# Mutating an antibody against a NarL/FixJ family response regulator

The binder covers a largely helical surface of a DNA-binding NarL/FixJ family response regulator from Actinoplanes, where arginines and a glutamate border leucines and a short loop. All structures and binding effects described here are computed, and none has been measured.

Target sequence: MPASGTSDRPRLTPREHAILELLAQGFTARAMARRLGVAPATVSKHLQNVYRKLGTSDRLVTVLTAQRLRILP

Starting antibody Fv: VH: EVKLEESGGGLVQPGGSMKLSCAASGFTFSFFPMDWVRQSPEKGLEWVAEIRSKANNYATNYAESVKGRFTISRDDSRSVVYLQMNNLKPEDTGIYYCTGMGLSYWGQGTTLTVSS VL: DIVLTQSPASLAVSLGQRATISCRASESVYKDGDDLLNWFQQKAGQPPKFLIYAASNLFSGVPARFSGSGSGTDFSLIIHPVEEDDTAVYFCQQEAKTPWTFGGGTKLEIK

Computed backbone of the complex, before any changes:
């Protein structure tokens, strides 16, 4: 499996990237919703899309994967 | 890395005006509210103003002490937030911090001195 | 406005011991399922640094020796074990009701 490369990384929408940024900071879904000014269900929807696109299912693995792929610093 | 860099502070006479700027990078600026918070020895930390994201219609909120004199604005294409300060008073003296993502990140601050 | 009262105004704690800083709100900061009380650290010459949100949740990169507790109107920041790098002023802040307000600060020194 390739370790990295900009041509191989998943494309996140700008909204999904914002969700990922909040996830990396340890915010709960309610805290994310407050920061973004949206409903918690909207956060959950985008978070599920992020998990699917990165092939992950929990916060820690998702953040580490995003860092490895240089989607997050 | 999230970076917030304030500029525009300085010395001004009472009744004067000053505009602060804050350049933001390292996060998806347009999706988050931005705030100004000031700090002085006399009053400590005081929240000054908030501007919300486009998704929230760029809604603004102000501390009562600055309402009508200060205007917060943002330029999402340049990732900059501004604070226009008019009719300045000695009580406005302090360090002004730009903050992002619900006060999660803070710049280094820029000093405003209103000297009578 | 919600007034936040911190105590003590200052304290000195030996290296490795426990520091406890209190914050009392003039009215409940519970809103929408959370106690919306945050904690910040400010070292000399630096801006405040975000530590804890919603009473007890650690912000990313904050060491586990920091913890927060409390609900409603009474809150505590606990640092255990205290390290030399913890010399700072600590502030509580509420985001339950506009205007957002801060406590007066508690200065922590390491003996």
């Amino acid at each position: 499996m390739p370790a990295s490369g900009t041509s191989d990384r998943p494309r996140l929408t700008p909204r999904e990237h914002a969700i990922l940024e909040l996830l990396a900071q340890g915010f709960t879904a309610r805290a994310m919703a407050r920061r973004l000014g949206v409903a918690p269900a909207t956060v959950s929807k985008h978070l599920q899309n992020v998990y699917r696109k990165l092939g992950t299912s929990d916060r820690l693995v998702t953040v580490l994967t995003a860092q490895r792929l240089r989607i997050l610093p | 890395e999230v970076k917030l860099e304030e500029s525009g502070g300085g010395l001004v006479q009472p009744g004067g005006s000053m505009k602060l700027s804050c350049a933001a990078s390292g996060f998806t600026f347009s999706f988050f509210p931005m705030d100004w918070v000031r700090q002085s020895p006399e009053k400590g930390l005081e929240w000054v103003a908030e501007i919300r994201s486009k998704a929230n219609n760029y809604a603004t909120n102000y501390a009562e002490s600055v309402k009508g004199r200060f205007t917060i604005s943002r330029d999402d294409s340049r990732s900059v937030v501004y604070l226009q300060m008019n009719n300045l008073k000695p009580e406005d003296t302090g360090i002004y911090y730009c903050t992002g993502m619900g006060l999660s990140y803070w710049g280094q601050g820029t000093t405003l001195t209103v000297s009578s | 406005d919600i007034v936040l009262t911190q105590s003590p105004a200052s304290l000195a704690v030996s290296l490795g011991q426990r520091a406890t800083i209190s914050c009392r709100a003039s009215e409940s900061v519970y809103k929408d399922g959370d106690d919306l009380l945050n904690w910040f650290q400010q070292k000399a010459g630096q801006p405040p640094k975000f530590l804890i949100y919603a009473a007890s949740n650690l912000f990313s990169g904050v060491p586990a020796r920091f913890s927060g507790s409390g609900s409603g109107t009474d809150f505590s920041l606990i640092i255990h074990p205290v390290e030399e790098d913890d010399t700072a002023v600590y502030f509580c802040q509420q985001e339950a009701k506009t205007p957002w307000t801060f406590g007066g600060g508690t200065k922590l020194e390491i003996k």

HC and LC mark the binder's heavy and light chains, each numbered sequentially. Every variant is compared with the parent sequence, the best design up to that point.

## 1. HC Pro33Phe/LC Leu58His

Is binding enhanced by HC Pro33Phe/LC Leu58His?

Prediction: Yes, enhanced, and this becomes the parent sequence. In CDR-H1, proline only grazes target Arg35, whereas phenylalanine rests against target Leu36 and Gly37. In CDR-L2, histidine brushes target Gly26, where leucine has no steady contact. The added nonpolar packing plausibly helps, but neither mutation is tested alone.

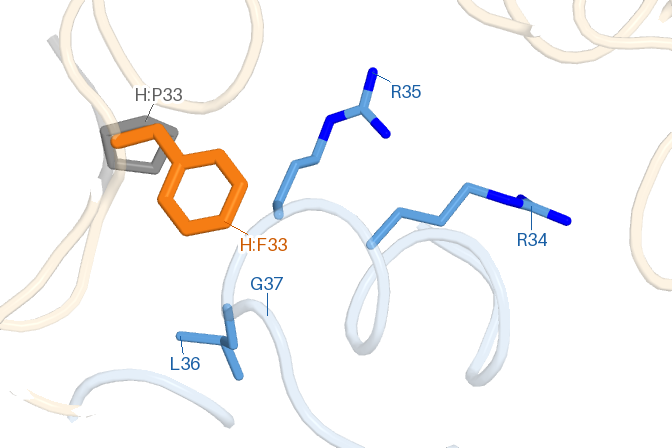
HC Pro33Phe near target Leu36 and Gly37, with the old side chain gray, the new one orange and target residues blue. Here and below, any dashes link polar atoms that lie close in one sampled model; the text follows the consensus of the predictions, so the two can differ.

## 2. HC Asn56His

Should HC Asn56His bind worse than the parent sequence?

Prediction: No, about the same, so asparagine stays. Either CDR-H2 side chain lies against target Gly37 and hydrogen-bonds to its backbone, suggesting that both polar groups can do this job.

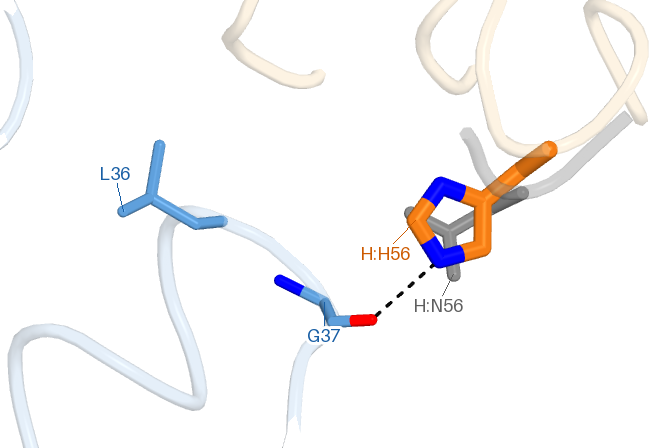
HC Asn56His beside target Leu36 and Gly37.

## 3. LC Phe59Trp

How does LC Phe59Trp affect binding?

Prediction: Negative. Both CDR-L2 rings sit against target Gln25 and Phe27, so the larger one finds no new partner. The contacts leave the decline unexplained.

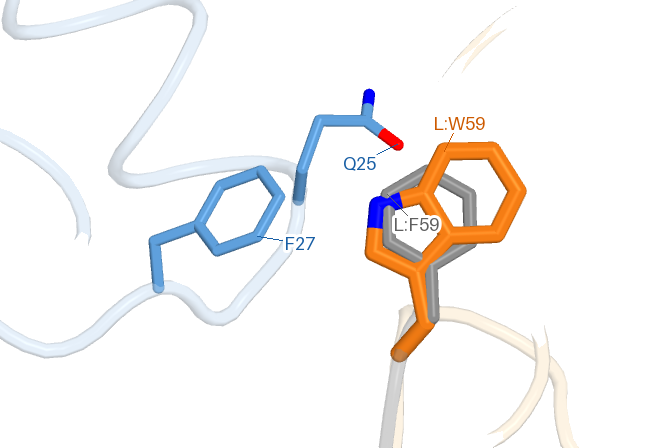
LC Phe59Trp beside target Gln25 and Phe27.

## 4. HC Ser104Trp/LC Lys31Gln

If we make HC Ser104Trp/LC Lys31Gln, do we lose affinity?

Prediction: Yes, it falls sharply, and no reliable complex emerges. The CDR-H3 serine hydrogen-bonds to target Arg35, while the CDR-L1 lysine has no steady partner. Tryptophan may crowd the interface, though the lysine's loss could also matter.

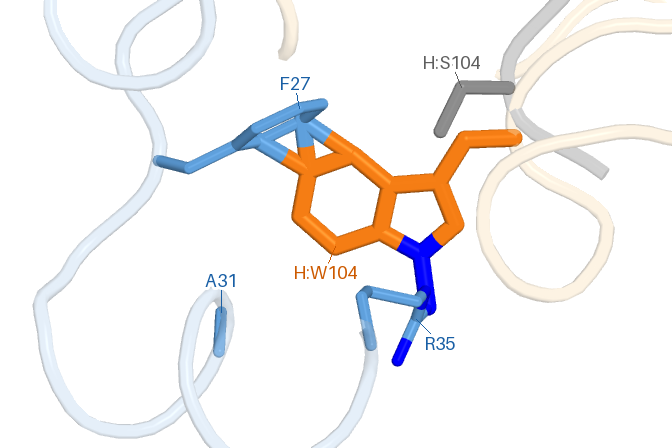
HC Ser104Trp with target Phe27, Ala31 and Arg35.

## 5. HC Thr28Asn

Does HC Thr28Asn enhance binding?

Prediction: No, it diminishes it. This CDR-H1 threonine hydrogen-bonds to target Glu21 through backbone and side chain. Asparagine keeps those bonds, packs against the glutamate and also bonds to target His17, so the contacts do not account for the loss.

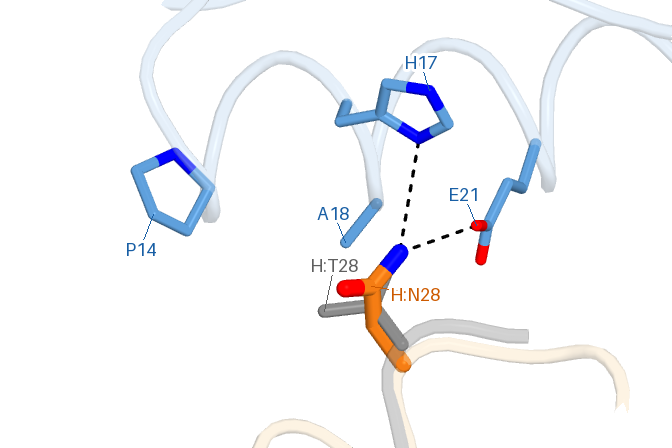
HC Thr28Asn near target His17 and Glu21.

## 6. HC Phe32Tyr

Would HC Phe32Tyr bind less well than the parent sequence?

Prediction: No, about as well, and phenylalanine stays. This CDR-H1 ring nestles among target Ala18, Leu22 and Leu36. Tyrosine keeps the leucine contacts and hydrogen-bonds to target Glu21 and the Ala18 backbone, perhaps only repaying the cost of taking its hydroxyl out of water.

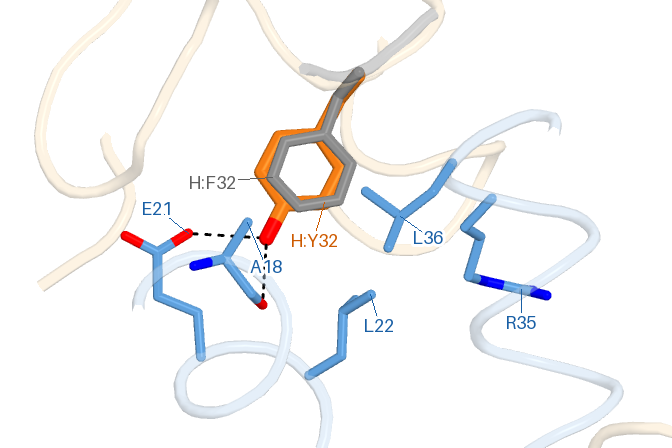
HC Phe32Tyr among target Ala18, Glu21, Leu22 and Leu36.

## 7. HC Thr28Ser

What is the effect of HC Thr28Ser on binding?

Prediction: Positive, and it joins the parent sequence. Serine preserves the hydrogen bonds to target Glu21 and adds packing against target Ala18, while LC Tyr53 gains contact with target Gly26. Being smaller than threonine or asparagine, serine may settle closer to the helix.

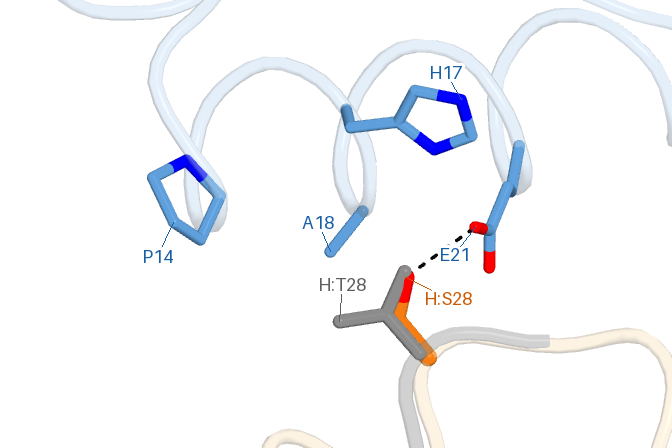
HC Thr28Ser near target Ala18 and Glu21.

## 8. LC Glu95Gln

Does LC Glu95Gln cost affinity?

Prediction: Yes, affinity falls. The CDR-L3 glutamate forms salt bridges with target Arg34 and Arg35, whereas glutamine merely skims Arg35. The side chains are similar in shape, so the missing negative charge is the likely cause.

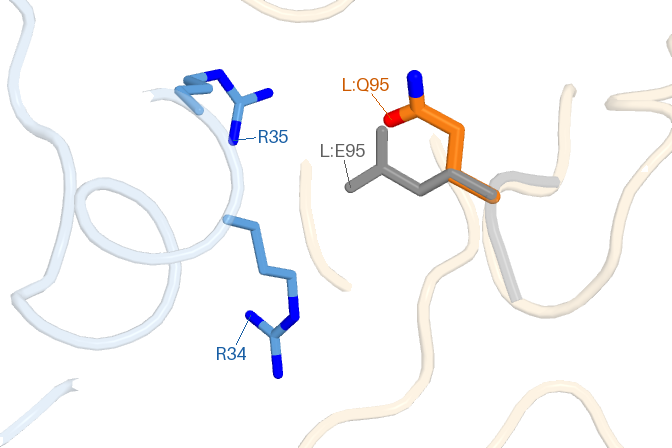
LC Glu95Gln facing target Arg34 and Arg35.

## 9. LC Asp34Trp/Ser60Thr

Is binding enhanced by LC Asp34Trp/Ser60Thr?

Prediction: No, greatly diminished. Tryptophan in CDR-L1 lies against target Arg30 and Ala31, giving up aspartate's salt bridges to target Arg30 and Arg34. LC Glu95 also loses its bridge to target Arg35, and new backbone hydrogen bonds apparently fail to compensate. Threonine in CDR-L2 keeps serine's contacts with target Gln25, making tryptophan the likelier cause, though unproven.

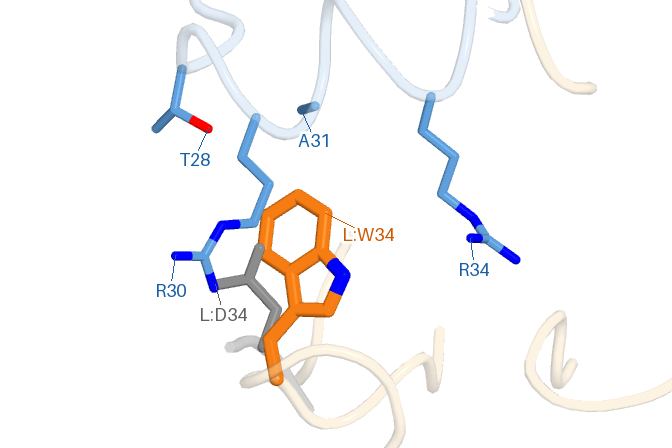
LC Asp34Trp near target Arg30, Ala31 and Arg34.

## 10. HC Ser104Asp/LC Asp34Tyr

Should HC Ser104Asp/LC Asp34Tyr bind worse than the parent sequence?

Prediction: Yes, far worse, with no dependable binding pose. Tyrosine cannot replace the LC aspartate's salt bridges to target Arg30 and Arg34. The HC mutation puts a charge where serine lightly touches target Phe27 and Arg35. Either change could be responsible.

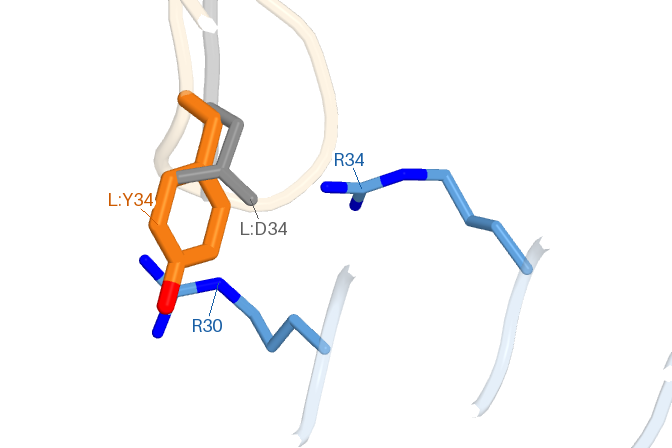
LC Asp34Tyr laid onto the parent's pose, with target Arg30 and Arg34.

## 11. HC Phe31Glu/LC Phe59Leu

What does HC Phe31Glu/LC Phe59Leu do to binding?

Prediction: Positive, and both mutations are carried forward. Glutamate in CDR-H1 keeps phenylalanine's packing against target Pro14 and Ala18 and turns its contact with target Arg15 into a salt bridge. The LC leucine retains target Phe27 but releases Gln25. Elsewhere, HC Met101 loses its backbone bond to target Arg35, and LC Phe50 leaves target Phe27. The new charge pair may outweigh these losses, but its contribution is not isolated.

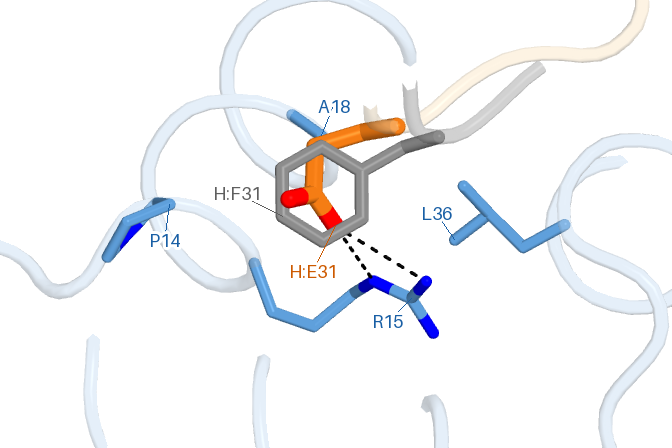
HC Phe31Glu with target Pro14, Arg15 and Ala18.

## 12. HC Gly102Ser

If we make HC Gly102Ser, do we lose affinity?

Prediction: No, affinity is kept, though without a gain glycine stays. Serine in CDR-H3 presses against target Arg35, which glycine hardly reaches, while HC Phe33 loses contact with target Gly37. These changes may cancel.

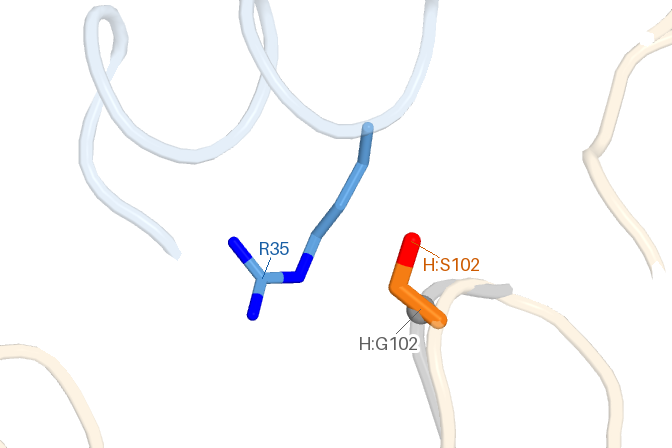
HC Gly102Ser beside target Arg35.

## 13. HC Phe32Met/Met101Asp

Does HC Phe32Met/Met101Asp enhance binding?

Prediction: No, binding is greatly diminished, and the binder cannot be placed with confidence. Both original side chains cover target Leu22, and the phenylalanine also meets target Ala18 and Leu36. Losing the ring and bringing a CDR-H3 charge to this greasy patch could each do harm.

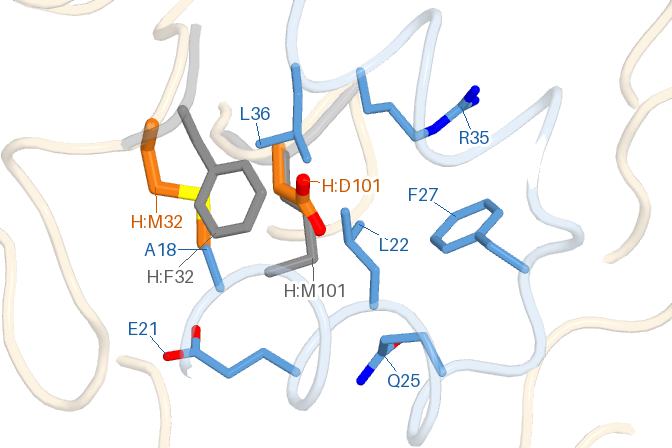
HC Phe32Met/Met101Asp laid onto the parent's pose, near target Ala18, Leu22 and Leu36.

## 14. LC Tyr53Arg/Ser60Val

Would LC Tyr53Arg/Ser60Val bind less well than the parent sequence?

Prediction: Yes, much less well, and the pose shifts. The framework tyrosine spans target Gly26, Phe27, Thr28 and Ala31, hydrogen-bonding to the Gly26 and Thr28 backbones. Arginine covers only Gly26 and Phe27 and bonds to the target Gln25 backbone instead. Valine abandons serine's backbone pairing with Gln25 for contact with target Val63. Both mutations plausibly loosen the hold on this loop.

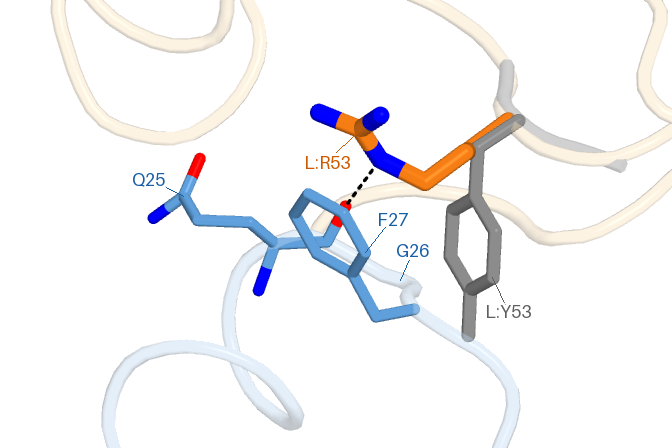
LC Tyr53Arg with target Gln25, Gly26 and Phe27, the old binder laid onto the new pose.

## 15. HC Phe27Ser/LC Tyr53Leu

What is the effect of HC Phe27Ser/LC Tyr53Leu on binding?

Prediction: Strongly negative. Leucine still meets target Phe27 and Ala31 but lacks tyrosine's hydrogen bonds to the loop. In CDR-H1, serine trades a faint contact with target Glu21 for one with His17, and neighboring HC Ser28 loses its backbone bond to Glu21. Both sites may contribute.

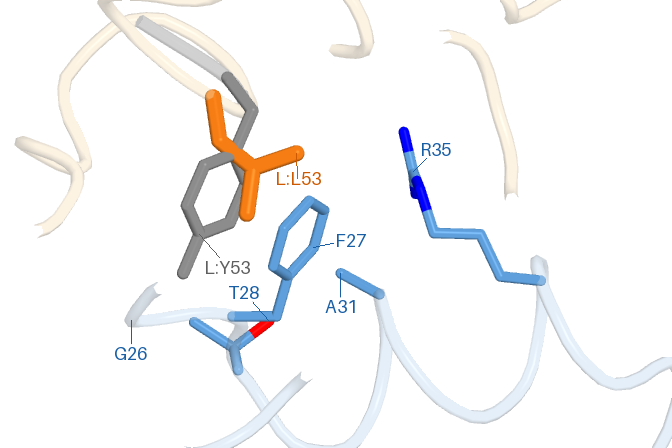
LC Tyr53Leu near target Gly26, Phe27, Thr28 and Ala31.

## 16. HC Phe27Pro/LC Leu36Phe

Does HC Phe27Pro/LC Leu36Phe cost affinity?

Prediction: Yes, a great deal. The CDR-L1 phenylalanine leans on target Arg34 as leucine does. Proline meets target His17, but HC Ser28 loses its backbone bond to target Glu21, and HC Phe32 leaves target Ala18 and Leu22. HC Phe27, though hardly touching the target, may support CDR-H1's shape, but it is never mutated alone.

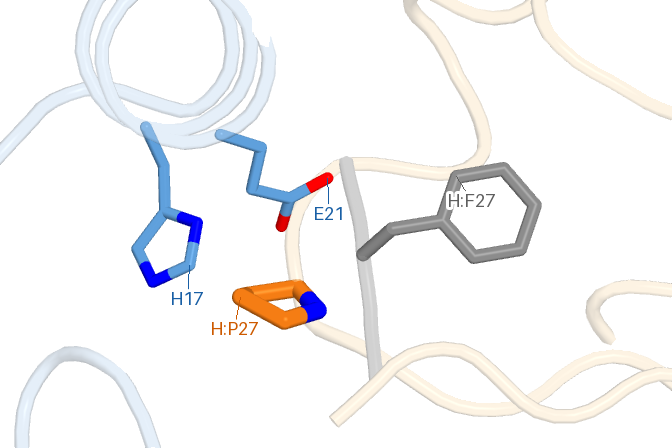
HC Phe27Pro with target His17 and Glu21, the old binder laid onto the new pose.

## 17. HC Phe32Tyr/Phe33Arg

Is binding enhanced by HC Phe32Tyr/Phe33Arg?

Prediction: No, diminished. Tyrosine again keeps its nonpolar partners and bonds to target Ala18 and Glu21. Arginine gives up the packing against target Leu36 and Gly37 and only grazes the like-charged target Arg35. Since tyrosine alone is neutral in an earlier parent sequence, arginine is the probable cause.

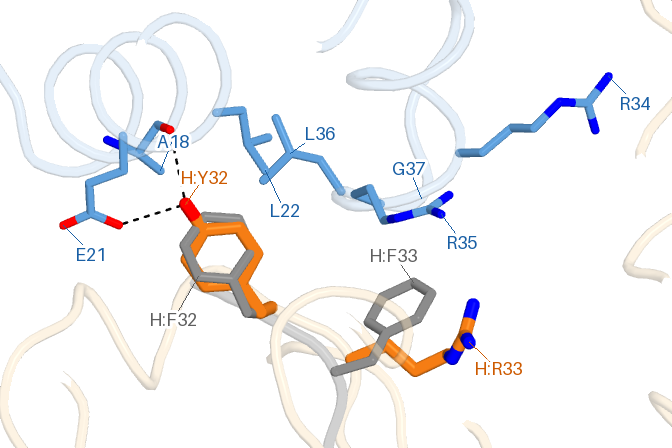
HC Phe32Tyr/Phe33Arg near target Ala18, Glu21, Arg35, Leu36 and Gly37.

## 18. HC Phe33Trp

Should HC Phe33Trp bind worse than the parent sequence?

Prediction: Yes, worse. Tryptophan leaves target Leu36 and Gly37 and only brushes target Arg34 and Arg35. LC Gly33 loses its backbone bond to target Arg30, although LC Glu95 gains a salt bridge to Arg34. The larger ring seems not to fit where phenylalanine does.

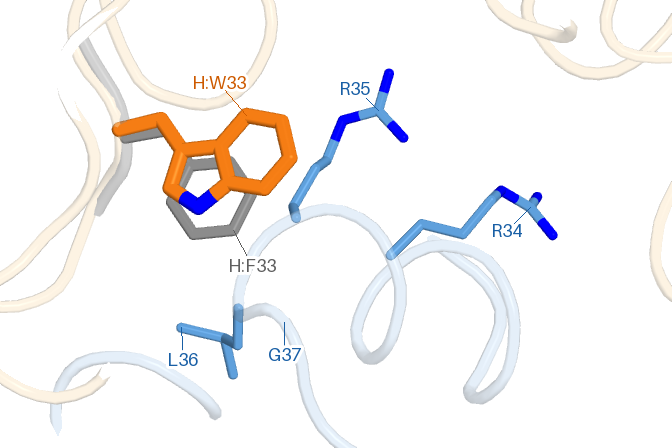
HC Phe33Trp with target Arg34, Arg35, Leu36 and Gly37.

## What does this target want from a binder?

The best design is variant 11, carrying HC Thr28Ser/Phe31Glu/Pro33Phe and LC Leu58His/Phe59Leu. It has a confidently modelled interface and is predicted to bind far better than the starting antibody.

Final sequence: VH: EVKLEESGGGLVQPGGSMKLSCAASGFSFSEFFMDWVRQSPEKGLEWVAEIRSKANNYATNYAESVKGRFTISRDDSRSVVYLQMNNLKPEDTGIYYCTGMGLSYWGQGTTLTVSS VL: DIVLTQSPASLAVSLGQRATISCRASESVYKDGDDLLNWFQQKAGQPPKFLIYAASNHLSGVPARFSGSGSGTDFSLIIHPVEEDDTAVYFCQQEAKTPWTFGGGTKLEIK

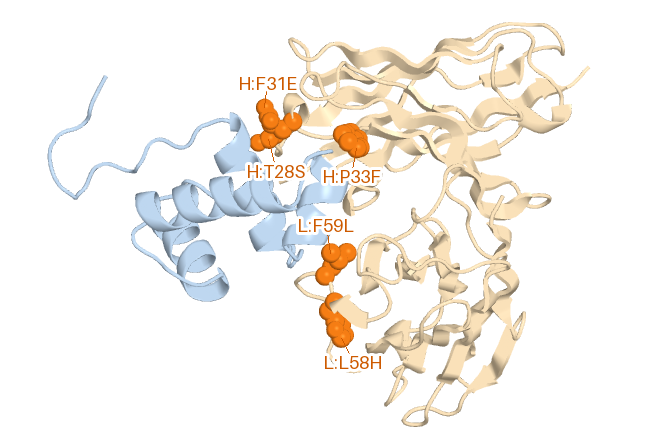
The final complex, with the target pale blue, the binder pale orange and the mutated side chains as orange spheres.

The predictions favor acidic side chains facing the target's arginines: HC Glu31 at Arg15, LC Asp34 at Arg30 and Arg34, and LC Glu95 at Arg35. Only the last is tested in isolation. Over the nonpolar patch of target Ala18, Leu22 and Leu36, they favor phenylalanine or tyrosine at HC 32, phenylalanine at HC 33 and the retained HC Met101.

Polar anchors complete the modelled interface. A small hydroxyl side chain at HC 28 suits target Glu21, and asparagine or histidine at HC 56 serves the target Gly37 backbone. LC Tyr53, LC Ser60 and HC Tyr105 hold the target from Gln25 to Thr28, with LC Leu59 against its Phe27.

The predictions argue against tryptophan at HC 33 or LC 59, arginine at HC 33, asparagine at HC 28 and neutralizing LC Glu95. Replacing HC Phe27, HC Ser104, LC Asp34 or LC Tyr53 also looks risky, as does a charge at HC 101, although that evidence comes entirely from paired mutations.